Side-chain substitutions in a nanobody designed against a CPCC family protein

The starting design was a 112-residue nanobody, modelled against a CPCC family cysteine-rich protein from Flavobacteriaceae. All structures were computed, and every statement about binding rests on a prediction, not a measurement.

Target sequence: MERQQAIEEYSKIKLTELSQKERAEQLEVMTLEDWSDMDEWNSLPKSIQKEFEYGVEIKNPQSEKYNSVLMIWLKYSLQSVTNEFLSEKLNIDTIIGEPVELESCPCCGYRTIGERGNYDICKVCWWEDDGQDNQHSEQVMGGPNYGISLVMGRYNYLVYGLYDPKRTDLMEKKAEEREYKRGRIFEIIDNEYLVEKGTDWRWKITIA

Starting design: EVQLVESGGGLVQAGGSLRLSCVASGITISDNKMAWYRQPPGNERDWVATILDTITFYADSVKGRFTVSRDNAKNTLYLQMNSLEPEDTATYYCWDLDDNIWGQGTLVTVSS

Predicted structure:
């Protein structure tokens, strides 16, 4: 099966799985985004395109007329998932084509970040990428990750599954790790050091 | 079907012991990050323990009393709970962090 066909088939399944709340929330988010660079968006009826003006409330988010809008979002969001994941979800043998390559999340190491330092949120560990990496990993930068340094985010991910263990509301929303390729590997060694495999970087664990 | 099923909960007197089991089906958990969480009545879920390969981590409130382990041949995660206290009363959930799958929970009630 061709990769774009597999993405379309899986997107149809995901569309049927959206709750009424999830559907409404996603359509609202899309009113805040610019989709005009996409040919598929520009092929939608003009009346639908106009409803997505910045700040316009979607009055009937459950209407089937928005299925094509949500399909655009679903297919876009799946461009970087692995062929192995799609093959398993669709119960098919072979997918032809390659995923769009992403950068490795500096917190969990999975390839979930478009451009480093652009505040993309990692779908696996929920770290918001402010551009921190190994050279500044112990600093609390006071940005979108609040009081959590990158080393603490890495430790928290390995132990709790998220960069911030207090965000239990996000645990059900996190992506499966196998959805994405692993680019960087962080490990805890001897319950004493956090290391990045294949580099000289290490941090002595100081949290008890 | 992919699922985690907890068992072994029940009513126990303070100072007693219980062993919780989490049996996985449809997936293999032998190499996965696995955790136990608990939700006391009327409260949010709290982290209890994590097993990462052979390394184990524990919340301060349970350290020394609880032991997390797994049996790869049985595809099962365990939580051995000793010296139980009334504050340990909660619904206990297992979580496969790699696959992001939760069990339905097993209730533990510790009476004074």
């Amino acid at each position: 099966m061709e990769r774009q066909q597999a993405i379309e088939e899986y997107s149809k399944i995901k569309l049927t799985e959206l709750s009424q709340k999830e559907r409404a929330e996603q359509l609202e988010v899309m009113t805040l985004e610019d989709w005009s660079d996409m040919d598929e968006w520009n092929s939608l009826p003009k009346s639908i395109q106009k409803e997505f003006e910045y700040g316009v409330e979607i009055k009937n988010p459950q209407s089937e007329k928005y299925n094509s809008v949500l399909m655009i979002w679903l297919k876009y969001s799946l461009q970087s998932v692995t062929n192995e994941f799609l093959s398993e979800k669709l119960n098919i043998d072979t997918i032809i084509g390659e995923p769009v390559e992403l950068e490795s999340c500096p917190c969990c190491g999975y390839r979930t970040i478009g451009e480093r330092g652009n505040y993309d949120i990692c779908k696996v560990c929920w770290w918001e990428d402010d551009g921190q990496d190994n050279q500044h990993s112990e600093q609390v930068m006071g940005g979108p990750n609040y009081g959590i340094s990158l080393v603490m985010g890495r430790y928290n991910y390995l132990v709790y599954g998220l960069y911030d263990p207090k965000r239990t509301d996000l645990m059900e929303k996190k992506a499966e790790e196998r959805e994405y390729k692993r680019g960087r590997i962080f490990e805890i060694i001897d319950n004493e050091y956090l290391v990045e495999k294949g580099t000289d970087w290490r941090w002595k664990i100081t949290i008890a | 079907e992919v699922q985690l099923v907890e068992s072994g909960g029940g009513l126990v007197q303070a100072g007693g012991s219980l062993r919780l089991s989490c049996v996985a089906s449809g997936i293999t958990i032998s190499d996965n990050k696995m955790a136990w969480y608990r939700q006391p009545p009327g409260n949010e879920r709290d982290w209890v323990a994590t097993i990462l390969d052979t390394i184990t981590f524990y919340a301060d409130s349970v350290k020394g009393r609880f032991t997390v382990s797994r049996d790869n041949a049985k595809n099962t995660l365990y939580l051995q709970m000793n010296s139980l206290e009334p504050e340990d009363t909660a619904t206990y959930y297992c979580w496969d962090l790699d696959d992001n799958i939760w069990g339905q929970g097993t209730l533990v009630t510790v009476s004074s």

Residues are numbered sequentially along each chain, not by an antibody convention. The nanobody's framework residues Tyr37, Trp47 and Trp102 rested against the target's helical residues Val159, Tyr160 and Met171. CDR2 covered a largely hydrophobic patch around target Val159 and Ile188, and Lys33 in CDR1 formed a salt bridge with target Glu177. CDR3 ran along the charged target segment from Lys174 to Arg178, with its Trp95 against Met171 and Lys174.

The first mutant changed binder phenylalanine 57 to tyrosine. This CDR2 ring had packed against target Tyr155, Val159 and Ile188. The mutant was far less likely to bind, by the model, and could not be placed reliably on the target. The added hydroxyl may have been hard to accommodate among nonpolar neighbours.

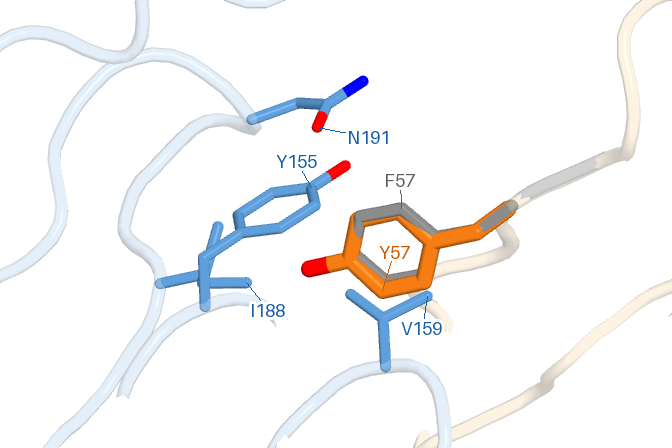
Phenylalanine 57 to tyrosine, overlaid on the earlier pose near Tyr155, Val159 and Ile188, with the old side chain gray, the new one orange and target residues blue. These views use one predicted model apiece and draw its polar contacts as dashes; the text follows the consensus of the predictions, so the two can differ.

The same hydrophobic contacts were tested by changing phenylalanine 57 to tryptophan. This was predicted to impair binding severely. No dependable pose emerged, and the larger indole ring perhaps exceeded the available space.

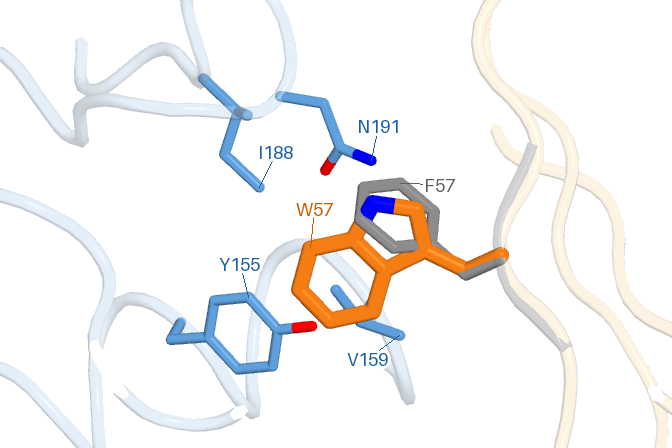
Phenylalanine 57 to tryptophan, overlaid on the earlier pose near target Tyr155, Val159 and Ile188.

In CDR3, Asn100 lay against target Lys174 and hydrogen-bonded to the backbone of Met171 and Lys174. Changing asparagine 100 to phenylalanine had a strongly negative predicted effect, leaving the binding geometry uncertain. A phenyl ring is bulkier than an amide and cannot replace its hydrogen bonds.

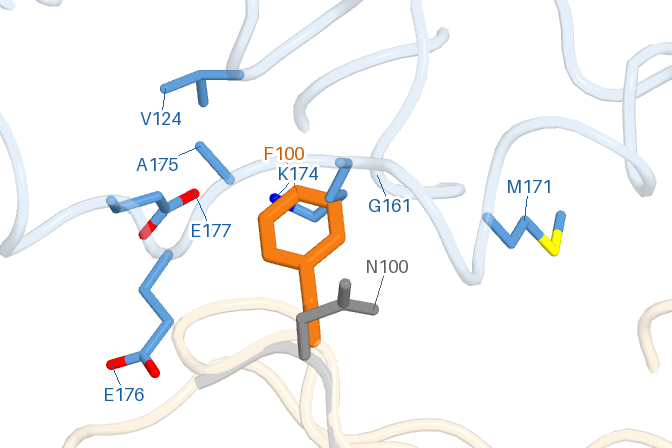
Asparagine 100 to phenylalanine, overlaid on the earlier pose near target Met171 and Lys174.

Another mutant changed asparagine 100 to serine, putting a small polar group at the same backbone contact. By the model, binding became much less likely, again without a trustworthy pose. Polarity alone was apparently insufficient, perhaps because serine was too short to reach the target backbone.

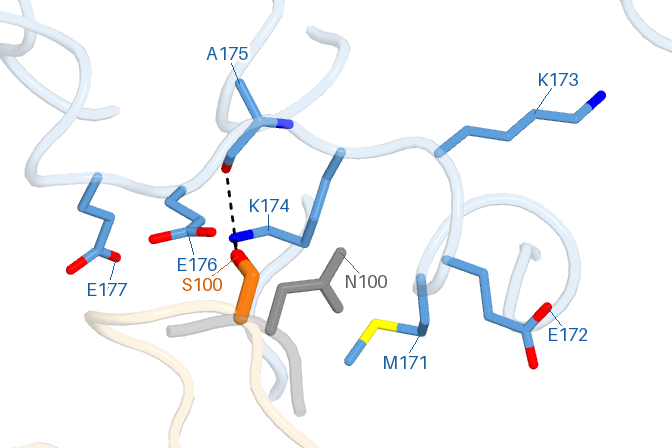
Asparagine 100 to serine, with target residues Met171 through Glu177.

Back in CDR2, the substitution of phenylalanine 57 to serine removed the ring that met target Tyr155, Val159 and Ile188. The predicted effect was large and negative, and the model found no convincing placement. Serine presumably left the patch uncovered, so both size and nonpolar character seemed to matter.

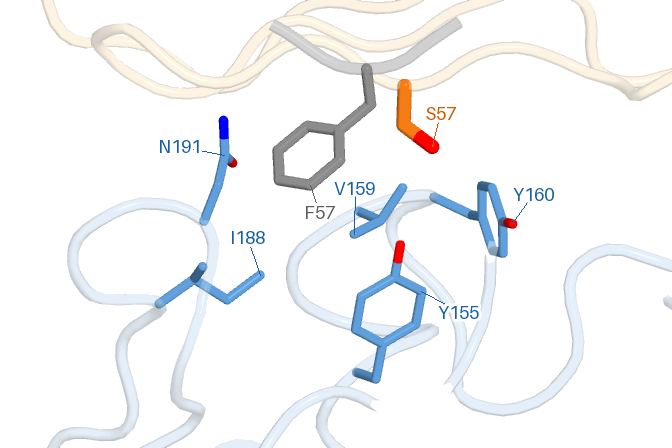
Phenylalanine 57 to serine, with target Tyr155, Val159 and Ile188.

Leu97 in CDR3 contacted target Tyr160 and Gly161, while its backbone hydrogen-bonded to Lys174. The change of leucine 97 to serine was predicted to impair binding. Its pose was uncertain, but lost hydrophobic packing is a plausible cause, since a glycine surface leaves room for a partner's side chain to fill.

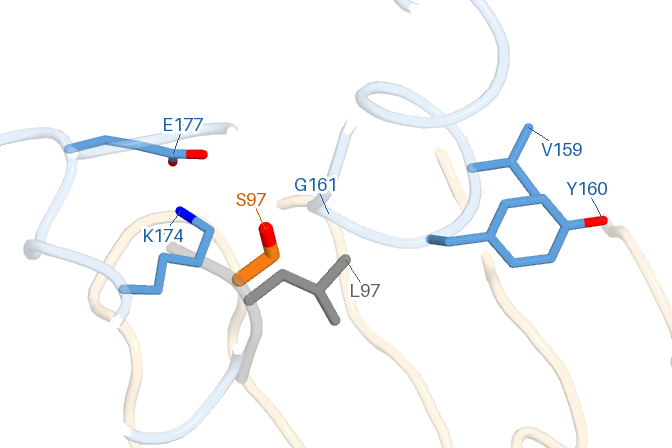
Leucine 97 to serine, with target Tyr160, Gly161 and Lys174.

The adjacent substitution was aspartate 98 to serine. The binder's aspartate shared a main-chain hydrogen bond with target Glu177, which also brought their negative charges close together. This mutant was more likely to bind, by the model, and became the best design so far. Ser98 kept the main-chain bond and added a side-chain hydrogen bond to Glu177, probably turning a repulsion into an attraction.

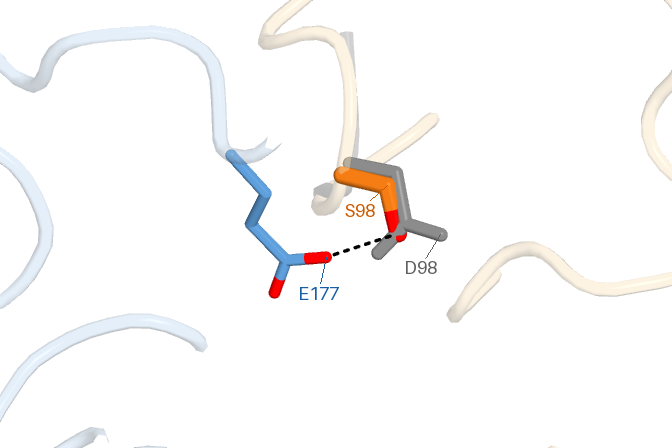
Aspartate 98 to serine, with target Glu177.

With Ser98 carried forward, the next mutant changed aspartate 99 to valine. Asp99 in CDR3 formed a salt bridge with target Arg178 but also sat near the like-charged Glu176. Predicted binding was essentially unchanged, and the substitution was not kept. Val99 packed against Arg178, while Ser98 lost its side-chain bond to Glu177. New packing and relief from repulsion may have offset the lost polar contacts.

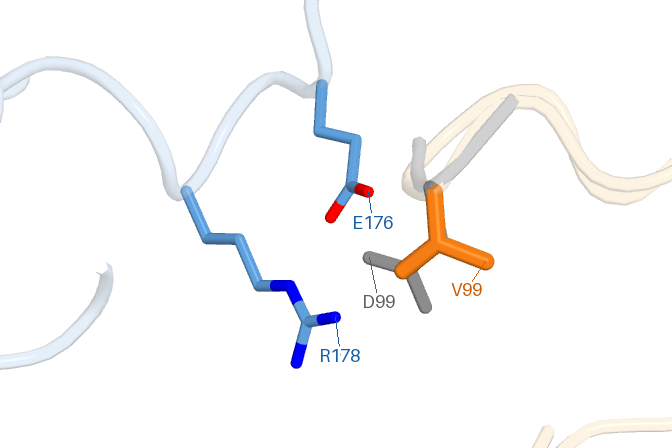
Aspartate 99 to valine, with target Glu176 and Arg178.

Changing aspartate 99 to asparagine removed the charge between target Glu176 and Arg178 while preserving the shape. The predicted effect was neutral, so Asp99 stayed. The asparagine only grazed those residues, suggesting that attraction and repulsion had roughly cancelled in this design.

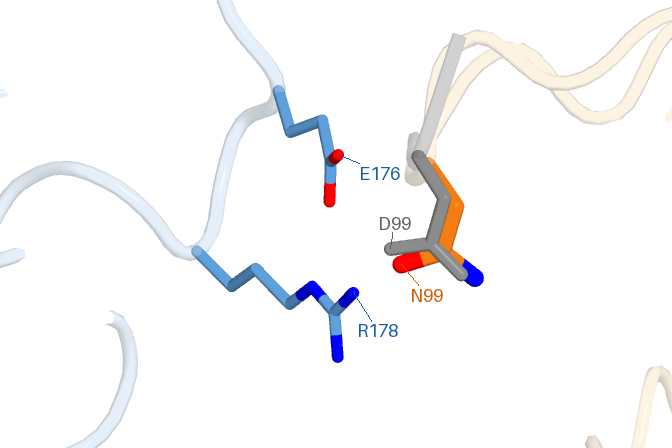
Aspartate 99 to asparagine, with target Glu176 and Arg178.

The converse exchange, asparagine 100 to aspartate, altered the amide that bonded to the backbone of target Met171 and Lys174. It was predicted to weaken binding greatly, and no reliable complex was obtained. Aspartate cannot donate a hydrogen bond to a backbone carbonyl. Together with the phenylalanine and serine mutants, this suggested a need for a donor of asparagine's reach.

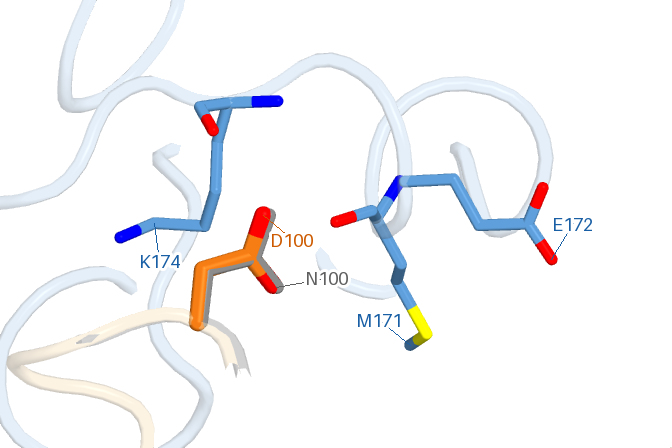
Asparagine 100 to aspartate, overlaid on the earlier pose near target Met171 and Lys174.

The Ser98 design then received the substitution leucine 97 to isoleucine, reshaping the side chain that lay on target Tyr160 and Gly161. The predicted effect was positive, making this the best design so far. Ile97 kept the Gly161 contact and the backbone bond to Lys174, but touched Tyr157 in place of Tyr160. Binder Trp95 now reached Gly161 too, and Lys33 lay near the like-charged target Arg182. Branching closer to the backbone may have let CDR3 settle more snugly.

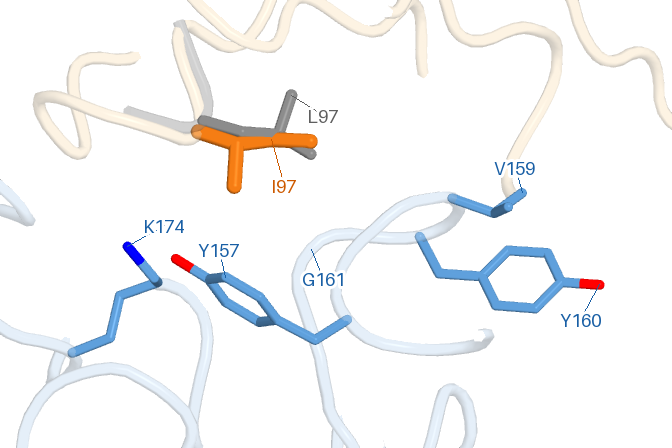
Leucine 97 to isoleucine, with target Tyr157, Tyr160, Gly161 and Lys174.

In the design carrying Ile97 and Ser98, changing aspartate 99 to lysine reversed the charge that paired with target Arg178 beside Glu176. The model rated this mutant less likely to bind. Lys99 sat near Arg178 without pairing with Glu176, and Ile97 lost contact with Tyr157. Exchanging a salt bridge for repulsion was the likely cost.

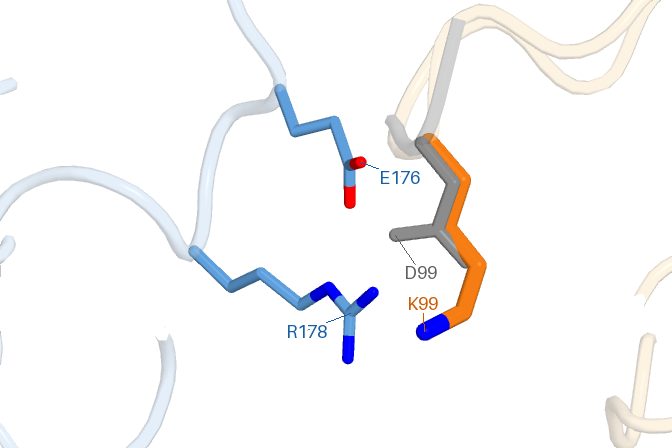
Aspartate 99 to lysine, with target Glu176 and Arg178.

Thr56 in CDR2 only brushed target Asn191. Replacing its hydroxyl with a methyl group, threonine 56 to valine, had a negative predicted effect. Val56 made no consistent target contact. Elsewhere, binder Ile55 lost Ile188, Ile97 lost Tyr157, and Lys33 was no longer near Arg182. The threonine may have helped indirectly, by supporting the shape of CDR2.

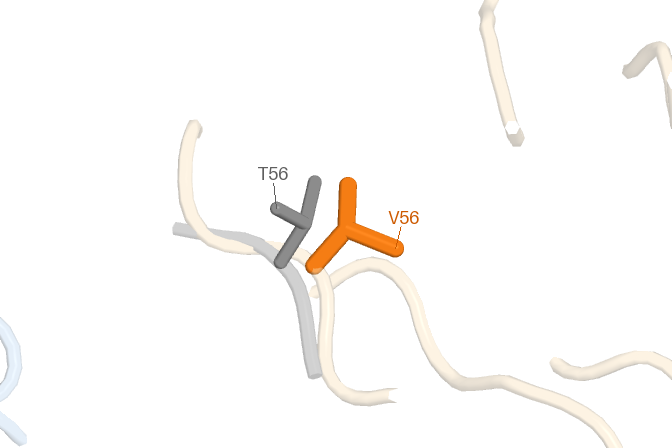
Threonine 56 to valine, with no target residue close enough to be drawn.

The substitution phenylalanine 57 to tyrosine was repeated in the best design so far, where the ring contacted target Val159 and Ile188. Predicted binding fell sharply and the pose was again unreliable. The CDR3 changes evidently had not made the hydroxyl easier to accommodate.

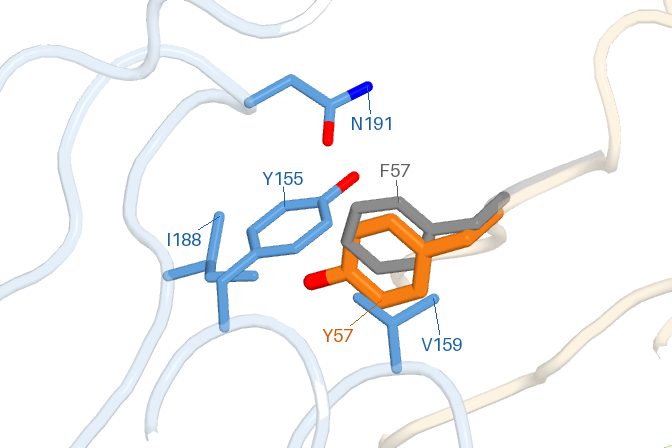
Phenylalanine 57 to tyrosine, with target Tyr155, Val159, Ile188 and Asn191.

The change of aspartate 99 to asparagine was also revisited, now alongside Ile97, with the aspartate still paired to target Arg178 near Glu176. This time it was predicted to impair binding. Asn99 again made only glancing contacts, while Ile97 lost Tyr157 and Lys33 moved away from Arg182. The salt bridge may have mattered more once isoleucine had adjusted the loop's fit.

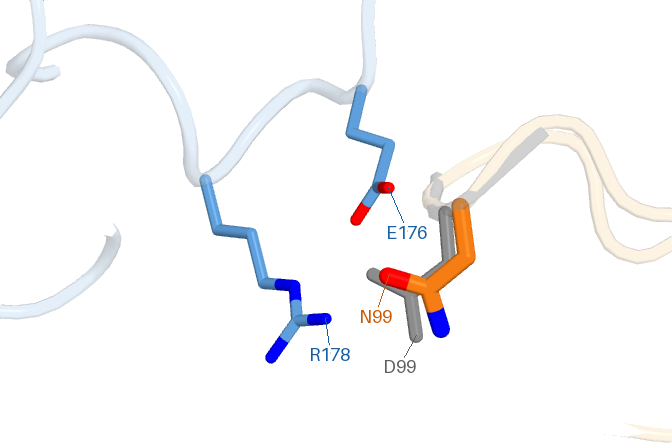
Aspartate 99 to asparagine in the Ile97 design, with target Glu176 and Arg178.

Another mutant changed serine 98 to histidine, where the binder's main chain and side chain both bonded to target Glu177. It was much less likely to bind, by the model. Yet His98 kept both bonds and added packing against Glu177. The Ile97 contact with Tyr157 and the proximity of Lys33 to Arg182 disappeared, as in milder cases, so the contacts did not explain the size of the drop.

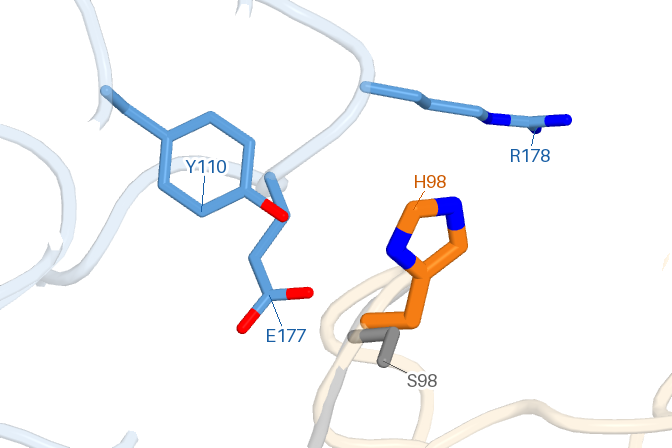
Serine 98 to histidine, with target Tyr110, Glu177 and Arg178.

In CDR1, Lys33 now packed against target Leu158 and paired with Glu177, close to the positive Arg182. Changing lysine 33 to arginine was predicted to improve binding, and the substitution was kept. Arg33 preserved the packing and salt bridge, was no longer close to Arg182, and hydrogen-bonded to the backbone of Tyr157 and Leu158. The guanidinium group's additional donors probably outweighed the packing lost by binder Leu52 on Leu158 and Ile97 on Tyr157.

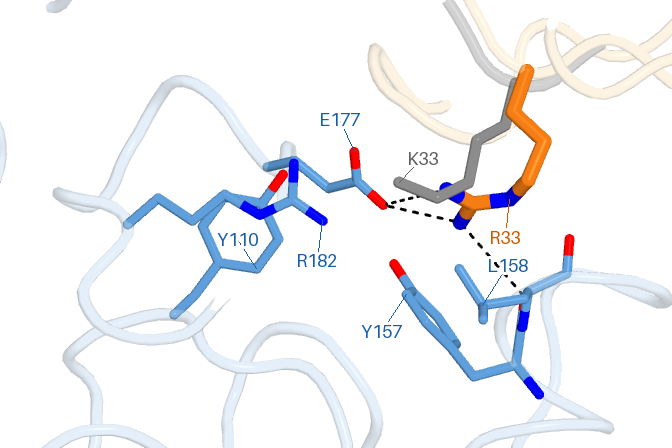
Lysine 33 to arginine, with target Tyr157, Leu158, Glu177 and Arg182.

The best design overall combined Arg33, Ile97 and Ser98. It had a confidently modelled interface and was far more likely to bind than the starting design, by the model.

Final design: EVQLVESGGGLVQAGGSLRLSCVASGITISDNRMAWYRQPPGNERDWVATILDTITFYADSVKGRFTVSRDNAKNTLYLQMNSLEPEDTATYYCWDISDNIWGQGTLVTVSS

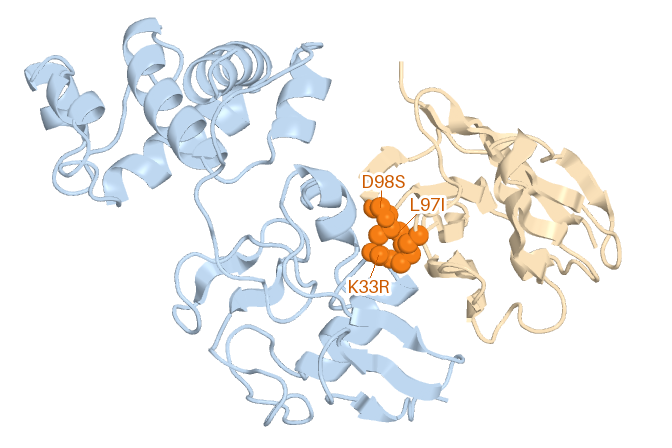
The final complex, with the target pale blue, the binder pale orange and side chains that differ from the start as orange spheres.

For this target, the predictions favored hydrophobic cover combined with precisely placed hydrogen-bond donors. On the binder, they favored phenylalanine at 57 over target Val159 and Ile188, isoleucine at 97 against Gly161, and asparagine at 100 facing the backbone at Lys174. Target Glu177 was best served by arginine at 33, which also reached the Tyr157 and Leu158 backbone, and by a small, neutral serine at 98. Aspartate at 99, opposite Arg178, and threonine at 56 were worth retaining. Binder Tyr37, Trp47, Trp95 and Trp102 supplied aromatic packing around Val159, Tyr160 and Met171, though they were never varied. The predictions argued against enlarging or adding polarity at 57, losing the amide at 100, and placing serine at 97, aspartate or histidine at 98, or a positive charge at 99.